# Antibody recognition of a ribose-5-phosphate isomerase

The target is a ribose-5-phosphate isomerase from a candidate-phylum bacterium.

Target sequence: MKVFIGADHRGFQLKELLKPWLTVQGYEVVDCGNDSYDKDDDFPDFTFSVADRVASEPASRGIVVCGSGGGVVIAANKVSGIRSTMGVHVGEVRHNREHNDINVLSIGADHTTELIAIKLIKTFLETKYENKERFVRRLKKIEEREK

The site spans neighboring helices and a loop, with hydrophobic Trp21, Leu115 and Ile118 among charged Glu114, Lys119 and Lys122. The binder is an antibody Fv.

Starting design: VH: QVQLQESGAELVRPGASVKLSCKASGYTITQYDHNWVKQRPGQGLEWIGNIEPLNRIINYNQKFKDKATLTVDKSSNTAYIQLSSPTSEDSAVYYCTRAGLSNQYWGQGTTLTVSA VL: DIQLTQSPALMSASPGEKVTMTCSASSSVSLFYWYQQKPRSSPKPWIYLTSKLQSGVPARFSGSGSGTSYSLTISSMEAEDAATYYCQQLDVDPSTFGGGTKLELK

This is the structural model for those sequences.
């Protein structure tokens, strides 16, 4: 499975720590930037780079790391076909995978340690969508709004 | 330098609540997750739970959820475990640890003895 | 809960012998750690992320494994290696430890 990962300057260090772990787990990791620490960069640039690729590859997943995580969720959800949430608690990430088929996870480096980030990402990548009629119906209503 | 200094050995009567401390130095305690681990004499290690101060989440092993209460105090840079209604089964060494992917730190352990 | 089973519970080795101990998990894990503990001391982080040695751990130690099967190997036993070794998984709460392998000098 391809995993697209991006970060602004606030998430850069955490992104660089996550990449080798994801590779060891057997994922094809694609770094969508930033390529280096740049204190003046803007999170939407990397959010859109990740989100656009996930939208074009339905079996893929996206991870975006920034300071608080909230702005990433706003930006990612503007991309048609993206369902994004902020990862804070393993139970909520599992729920959003099972019920809402999230495909982009936002990690806030200001409130997430590397070990917790790994647990959130592991849950995000390994939890299957339940694909029940009521969930499919609800997601279709959201998709129709994007048109 | 990162260090975890645990409180000294405790001898308590059954039922008398006890609170063990773990003072952090070299970092701010609210920036990292902390575990508590129990080891009974001549036995293995049991994870009691952790506290994630950045997001204010506390996770308990279900075995200990009615026994242990985990807290942190930023002003004293100290993590605590409180044990309710101790019995002889709670006699053990209690370790605090700072969680990490590659850098884990362990306190020296606090021996708790619950008198029979 | 993920149960970790260490084998053997007790073993001994002469100086220079190769030592291998195992840890098996009841379901697949990926965040896998080893600890060394000597009497009256706290456990010391020894091997992290399956195979990476903590700072100060002698190069004669190695770790390997994936999924449900993990091992710790000492290429050539030394007297200071006599200790109890514990494995741990961090993947699933509650985090769990193996029962330990006590390694004695023969």
């Amino acid at each position: 499975m391809k995993v697209f990962i991006g970060a602004d300057h606030r998430g850069f260090q955490l992104k660089e720590l996550l990449k080798p772990w994801l590779t060891v787990q057997g994922y094809e990791v694609v770094d969508c930037g930033n390529d280096s620490y740049d204190k003046d960069d803007d999170f939407p640039d990397f959010t859109f780079s990740v989100a656009d690729r996930v939208a074009s590859e339905p079996a893929s997943r996206g991870i975006v790391v920034c300071g608080s995580g909230g702005g990433v969720v706003i930006a990612a959800n503007k991309v048609s076909g993206i369902r994004s949430t902020m990862g804070v608690h393993v139970g909520e990430v599992r729920h959003n995978r099972e019920h809402n088929d999230i495909n982009v996870l936002s990690i806030g480096a200001d409130h997430t340690t590397e070990l917790i980030a790994i647990k959130l990402i592991k849950t995000f990548l390994e939890t299957k969508y339940e694909n029940k009629e009521r969930f499919v119906r609800r997601l279709k209503k959201i998709e129709e709004r994007e048109k | 330098q990162v260090q975890l200094q645990e409180s000294g050995a405790e001898l308590v009567r059954p039922g008398a609540s006890v609170k063990l401390s773990c003072k952090a130095s070299g970092y701010t305690i609210t920036q990292y997750d902390h575990n508590w681990v129990k080891q009974r004499p001549g036995q293995g290690l049991e994870w009691i739970g952790n506290i994630e101060p950045l997001n204010r989440i506390i996770n308990y092993n279900q075995k200990f959820k009615d026994k242990a209460t985990l807290t942190v105090d930023k002003s004293s840079n100290t993590a605590y475990i409180q044990l309710s209604s101790p019995t002889s089964e709670d006699s053990a060494v209690y370790y605090c640890t700072r969680a990490g992917l590659s850098n884990q730190y362990w306190g020296q352990g606090t021996t708790l003895t619950v008198s029979a | 809960d993920i149960q970790l089973t260490q084998s053997p519970a007790l073993m001994s080795a002469s100086p220079g012998e190769k030592v291998t101990m195992t840890c098996s998990a009841s379901s697949s894990v990926s965040l896998f750690y080893w600890y060394q503990q000597k009497p009256r001391s706290s456990p010391k982080p020894w091997i992290y992320l399956t195979s990476k040695l903590q700072s100060g751990v002698p190069a004669r130690f190695s770790g390997s494994g994936s999924g449900t099967s993990y091992s710790l190997t000492i290429s050539s036993m030394e007297a200071e290696d006599a200790a109890t070794y514990y494995c741990q998984q961090l993947d699933v709460d509650p985090s769990t430890f193996g029962g330990g392998t006590k390694l004695e000098l023969k």

Binder residues are marked HC (heavy chain) or LC (light chain) and numbered sequentially along each chain; unmarked residues belong to the target. All structures and outcomes here are computed, not measured.

## 1. CDR-H1 and CDR-H2

According to the prediction, HC Asp33Arg + HC Asn55Val binds worse than the starting design and is dropped. HC Asp33 hydrogen-bonds to Thr113, while HC Asn55 only grazes Val88 and Ile116. The candidate has no reliable pose. Arginine may be repelled by Lys119, though either change could be responsible.

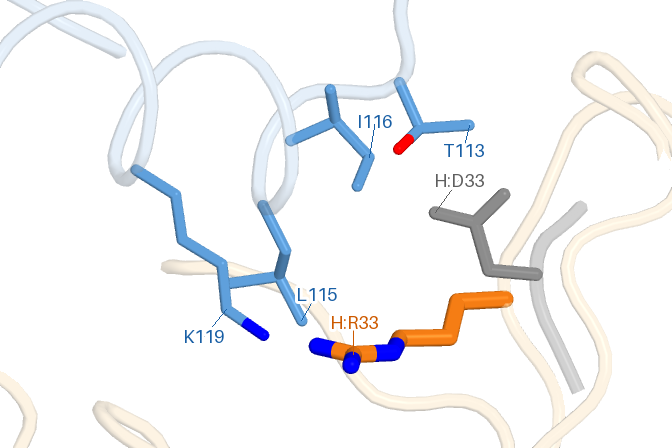
HC Asp33Arg near Thr113 and Lys119, with the old side chain gray, the new one orange and target residues blue. The close-ups each come from a single predicted structure, whose polar contacts are dashed; the text goes by what most predictions agree on, which may be fewer bonds.

## 2. CDR-H1

With HC Asp33Glu, the modelled binder appears to bind more tightly, becoming the best design so far. A salt bridge to Lys119 replaces the hydrogen bond to Thr113. Glutamate's extra methylene probably brings the negative charge within reach of the lysine.

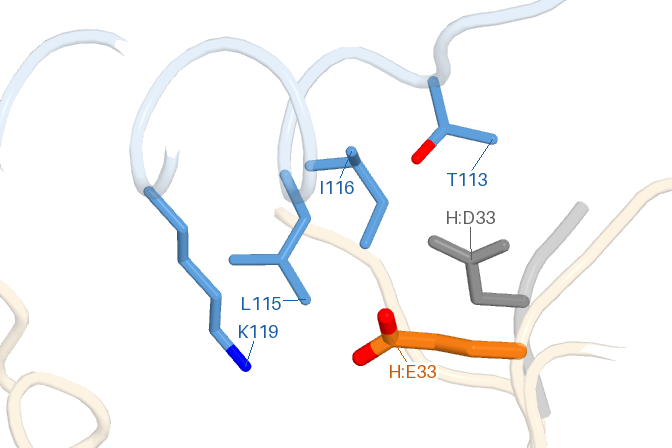
HC Asp33Glu with Thr113, Leu115 and Lys119.

## 3. CDR-H1, CDR-L1 and CDR-L2

HC Glu33Met + LC Leu31Arg + LC Leu49Pro is predicted to bind far less avidly than the best design so far and is discarded. No dependable pose emerges. The changes remove the acid paired with Lys119 and two leucines resting on Trp21, plausibly costing both electrostatic and hydrophobic support.

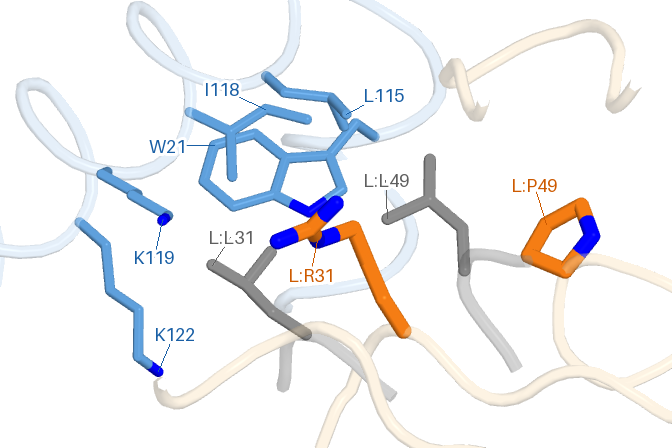
LC Leu31Arg + LC Leu49Pro near Trp21 and Ile118.

## 4. CDR-H3 and CDR-L3

The prediction has HC Gly100Val + HC Leu101Met + LC Leu90Gln binding far worse, so it is set aside. HC Leu101 had packed against Glu114, Leu115 and Ile118, with HC Gly100 skimming Leu115 and LC Leu90 skimming Lys119. Valine might crowd or stiffen the loop, but without a credible pose the cause stays open.

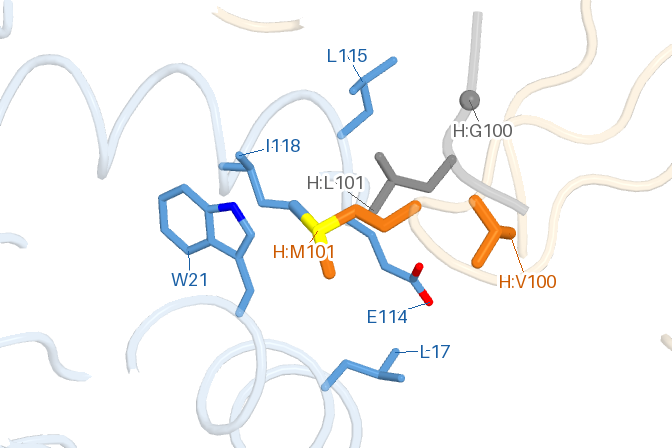
HC Gly100Val + HC Leu101Met near Glu114, Leu115 and Ile118.

## 5. CDR-H2 and CDR-H3

With HC Glu52Asp + HC Leu101Ile, the computed binding tightens, and both changes are kept. The pose shifts: HC Ile101 leaves Leu115, retains Glu114 and Ile118, and reaches Leu17 and Leu18, while LC Ser30 gains hydrogen bonds to Trp21 and Gln25. Isoleucine's branching may suit this hydrophobic patch, although HC Asp52, itself making little contact, could also help reseat the antibody.

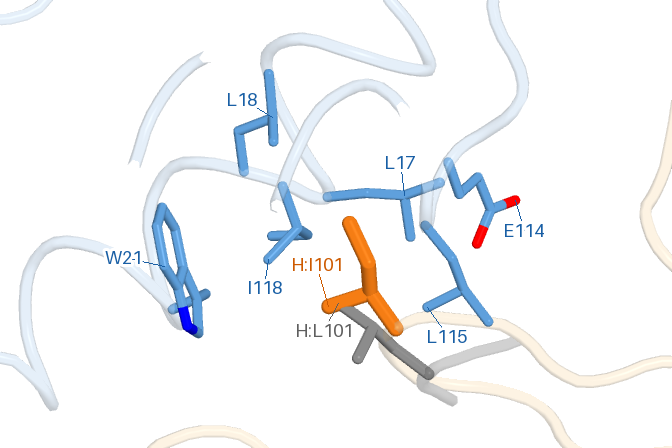
HC Leu101Ile with Leu17, Leu18, Glu114 and Ile118, the old binder superimposed on the new pose.

## 6. CDR-H1 and CDR-H3

HC Glu33Phe + HC Ile101Tyr + HC Ser102Phe is expected to bind much less avidly and is not retained. No trustworthy pose is found. Aromatic rings replace HC Glu33 against Thr113 and Leu115, HC Ile101 in its hydrophobic patch, and HC Ser102 at the edge of Leu17. Their combined bulk may be excessive.

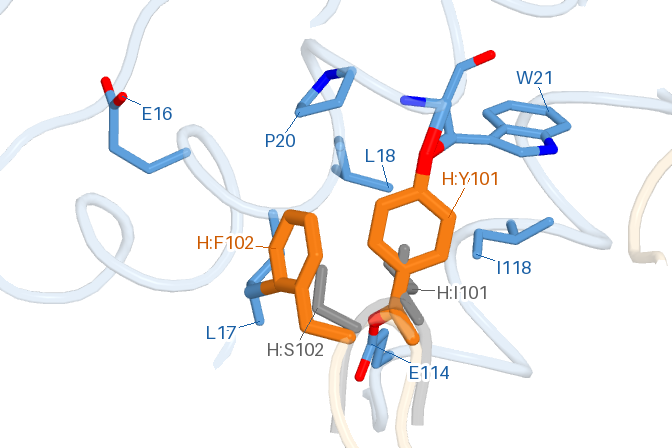
HC Ile101Tyr + HC Ser102Phe near Leu17, Glu114 and Ile118.

## 7. CDR-H2

According to the prediction, HC Leu54Arg binds far worse, so leucine stays. Arginine still packs on His111 and adds a hydrogen bond to its backbone. However, the pose moves, breaking backbone hydrogen bonds from HC Ile101 to Glu114 and LC Ser30 to Gln25. The local gain seems to cost more elsewhere.

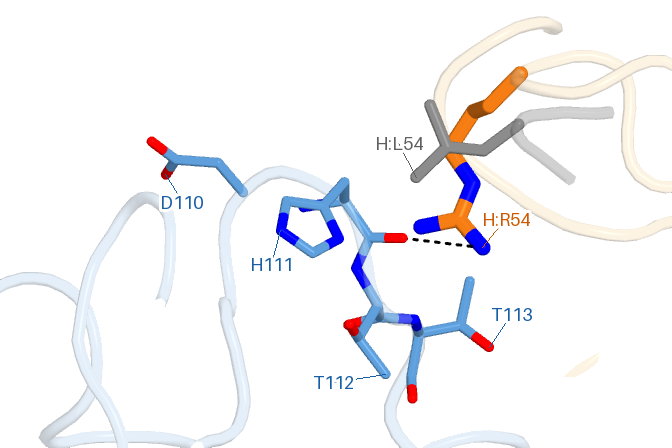
HC Leu54Arg beside Asp110, His111 and Thr113.

## 8. CDR-H3 and CDR-L3

With HC Ser102Ala + LC Asp93Thr + LC Pro94Ser, the modelled binder appears to hold more tightly, and all three changes carry forward. HC Ala102 only brushes Leu17, and neither new LC residue makes lasting contact. LC Asp91 takes over the Lys119 salt bridge from LC Asp93, and LC Leu90 regains packing on Leu115. The benefit may be indirect, through loop rearrangement.

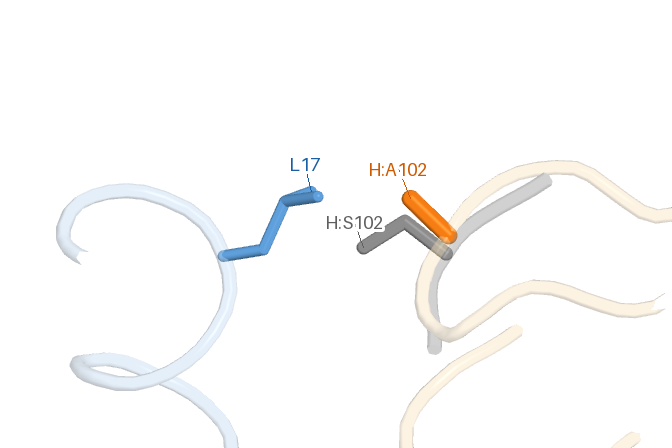
HC Ser102Ala beside Leu17.

## 9. CDR-H2 and CDR-L1

HC Asn55Met + LC Ser30Arg is predicted to bind far less avidly and is dropped. HC Met55 packs on Ile116. LC Arg30 forms a salt bridge with Glu126 but loses the backbone hydrogen bond to Trp21 and sits close to positive Lys122. That repulsion, with the loss of LC Asp91's salt bridge, may outweigh the gains.

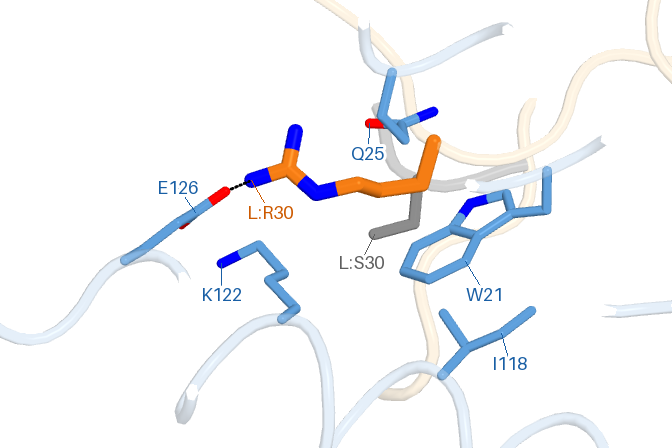
LC Ser30Arg with Trp21, Lys122 and Glu126.

## 10. CDR-H1, CDR-L1 and CDR-L3

In the prediction, HC Tyr32Asn + LC Ser30Thr + LC Leu90Ile binds much like the best design so far, which stands. LC Thr30 trades its Gln25 hydrogen bond for one to Lys122, LC Ile90 covers Leu115 as leucine did, and HC Asn32 remains peripheral. HC Glu33 replaces LC Asp91 as Lys119's partner. These exchanges apparently balance.

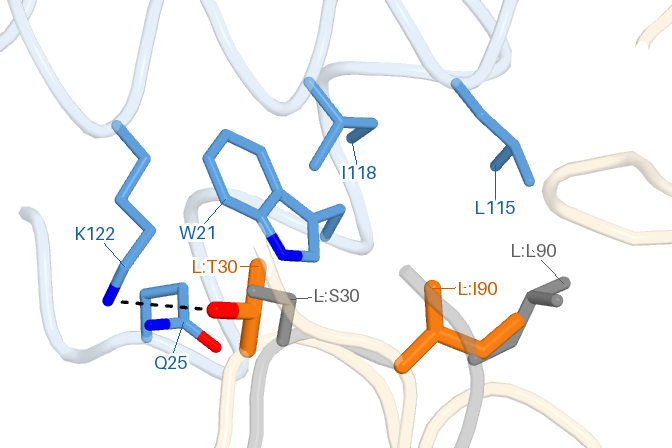
LC Ser30Thr + LC Leu90Ile with Trp21, Leu115 and Lys122.

## 11. CDR-L1 and CDR-L3

With LC Leu31Gly + LC Val92Met, modelled binding weakens sharply, and neither change is adopted. LC Met92 leaves Leu115 and Ile116, packs along Lys119 and Lys122, and makes a backbone hydrogen bond to Lys119. Glycine has no side chain to cover Trp21, a plausible source of the decline, though LC Asp91's salt bridge also disappears.

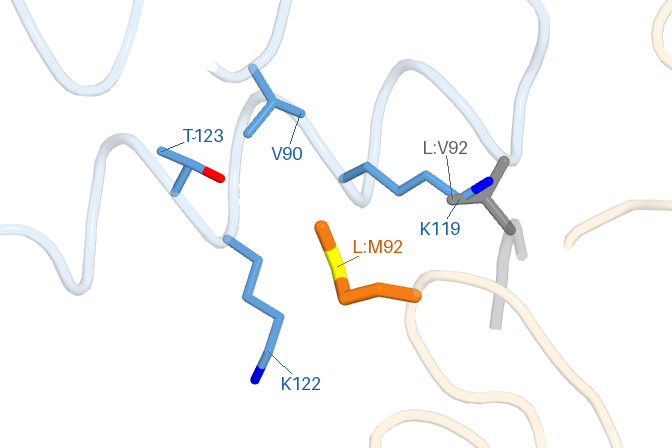
LC Val92Met with Lys119 and Lys122, the old binder superimposed on the new pose.

## 12. CDR-H1, CDR-L1 and CDR-L3

HC Gln31Arg + LC Ser30Leu + LC Val92Met is expected to bind more avidly and becomes the best design so far. LC Leu30 keeps serine's backbone hydrogen bonds and adds packing on Ile118 and Lys122. LC Met92 lies against Val90, Lys119 and Lys122, whereas HC Arg31 only grazes the loop around Asp110.

Lysine's hydrocarbon stem offers a nonpolar surface, and the added packing may offset the loss of LC Asp91's salt bridge. Methionine's presence here also points toward glycine as the liability in candidate 11.

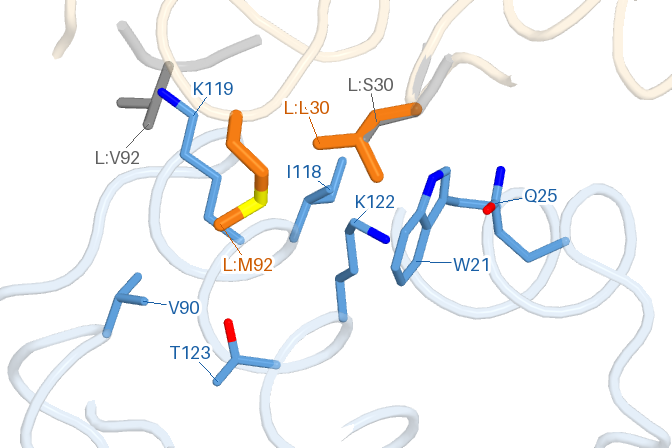
LC Ser30Leu + LC Val92Met with Val90, Ile118, Lys119 and Lys122.

## 13. CDR-H2, CDR-H3 and CDR-L2

According to the prediction, HC Leu54Asp + HC Ile101Leu + LC Leu49Phe binds worse, so it is discarded. HC Asp54 gives up packing on His111 and Thr113 for a backbone hydrogen bond to His89. HC Leu101 loses Ile118 and the Glu114 hydrogen bond, while LC Phe49 exchanges Pro20 for Ile118. The heavy-chain losses could explain the result.

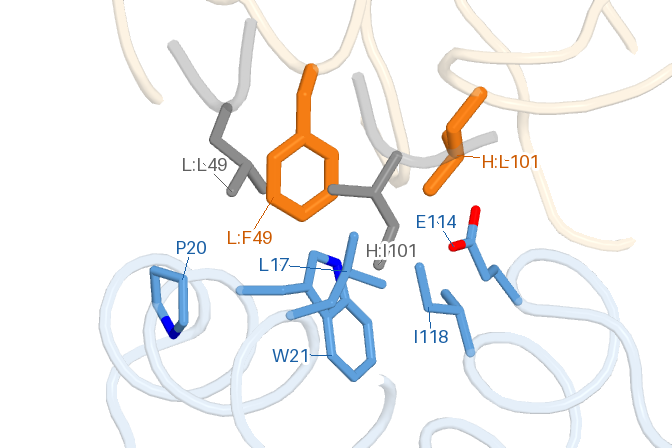
HC Ile101Leu + LC Leu49Phe with Trp21, Glu114 and Ile118.

## 14. CDR-H1 and CDR-H2

With HC Thr30Ala + HC Asn55Gln, the modelled binder appears to bind about as tightly, and neither change is kept. HC position 30 makes no stable contact either way. The longer HC Gln55 hydrogen-bonds to His111's backbone and packs on Ile116, but HC Glu33 loses Thr113, perhaps cancelling the gain.

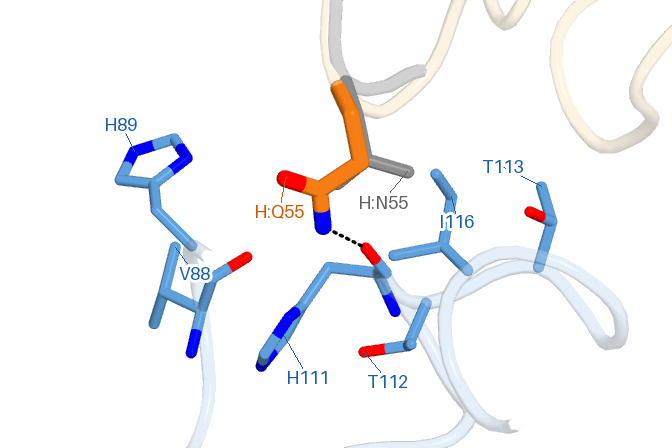
HC Asn55Gln with His111, Thr113 and Ile116.

## 15. CDR-H2, CDR-H3 and CDR-L3

HC Asp52Leu + LC Met92Glu + HC Ile101Ala is predicted to bind far less avidly and is set aside. HC Leu52 remains marginal, and alanine seems too short to fill the space HC Ile101 occupied. LC Glu92 hydrogen-bonds to Val90's backbone but no longer packs on the lysines, forming no salt bridge with either. LC Leu30 also loses its backbone hydrogen bonds.

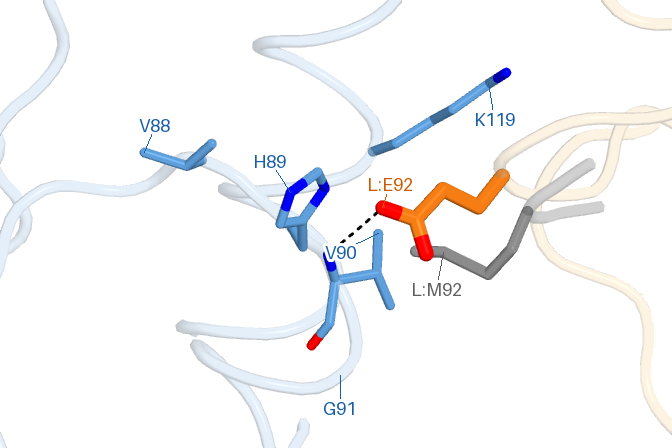
LC Met92Glu with His89, Val90 and Lys119, the old binder superimposed on the new pose.

## 16. CDR-H2 and CDR-L2

The prediction puts HC Ile57Leu + LC Thr50Val about level with the best design so far, which is retained. HC Leu57 skims Ile116 as isoleucine did. LC Val50 replaces a hydroxyl with a methyl and packs on Val24, but this rim contact apparently adds little.

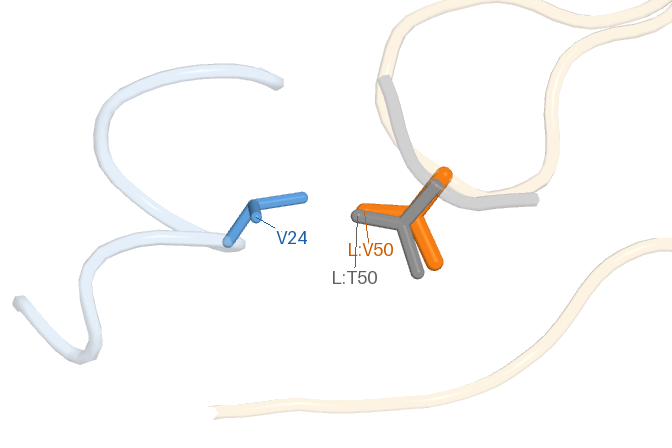
LC Thr50Val beside Val24.

## 17. CDR-H2, CDR-H3 and CDR-L1

With HC Asn55Lys + HC Ile101Trp + LC Leu30Phe, computed binding is much weaker, and the changes are dropped. HC Lys55 packs on His111 and HC Trp101 reaches Pro20 and Trp21, but the pose shifts. Backbone hydrogen bonds at HC 101 and LC 30 vanish, and LC Leu31 leaves Trp21 and Ile118. The larger rings may displace their neighbors.

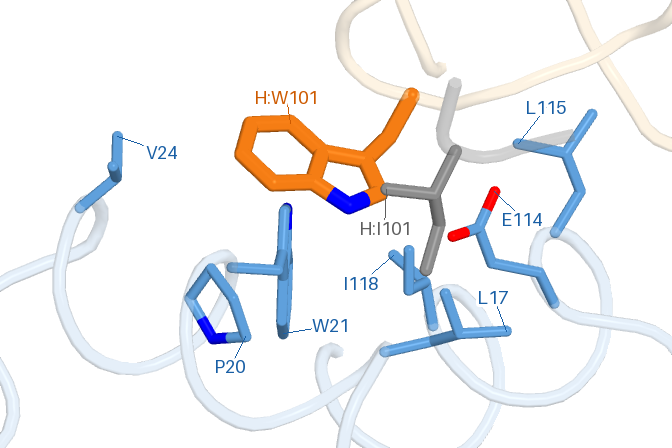
HC Ile101Trp with Pro20, Trp21, Glu114 and Ile118.

## The resulting design

Candidate 12 is the overall best, with a confidently modelled interface and far better predicted binding than the start. It carries HC Gln31Arg + HC Asp33Glu + HC Glu52Asp + HC Leu101Ile + HC Ser102Ala + LC Ser30Leu + LC Val92Met + LC Asp93Thr + LC Pro94Ser.

Final design: VH: QVQLQESGAELVRPGASVKLSCKASGYTITRYEHNWVKQRPGQGLEWIGNIDPLNRIINYNQKFKDKATLTVDKSSNTAYIQLSSPTSEDSAVYYCTRAGIANQYWGQGTTLTVSA VL: DIQLTQSPALMSASPGEKVTMTCSASSSVLLFYWYQQKPRSSPKPWIYLTSKLQSGVPARFSGSGSGTSYSLTISSMEAEDAATYYCQQLDMTSSTFGGGTKLELK

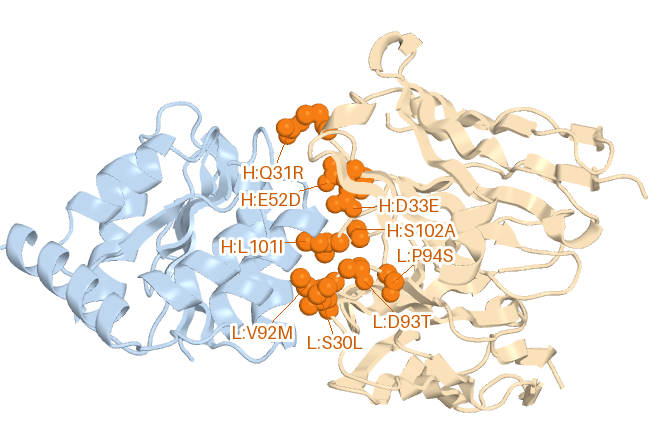
The final complex, with the target pale blue, the binder pale orange and side chains that differ from the start as orange spheres.

## What the target wants

The predictions favor medium-sized aliphatic side chains across the helices: HC Ile101 on Leu17 and Ile118, LC Leu31 and LC Leu49 on Trp21, leucine or isoleucine at LC 90 on Leu115, and LC Leu30 and LC Met92 along the lysine stems. Backbone hydrogen bonds from HC 101 and LC 30 accompany this packing. Near the target loop, they favor HC Leu54 against His111 and glutamate at HC 33, which can engage Thr113 or Lys119.

They disfavor arginine at HC 54 and, less certainly because the changes came in groups, positive charge beside Lys119 or Lys122, aromatic bulk at HC 101, and truncation of HC 101 or LC 31. An added hydrogen bond or salt bridge appears to be of little use when it disturbs the surrounding fit.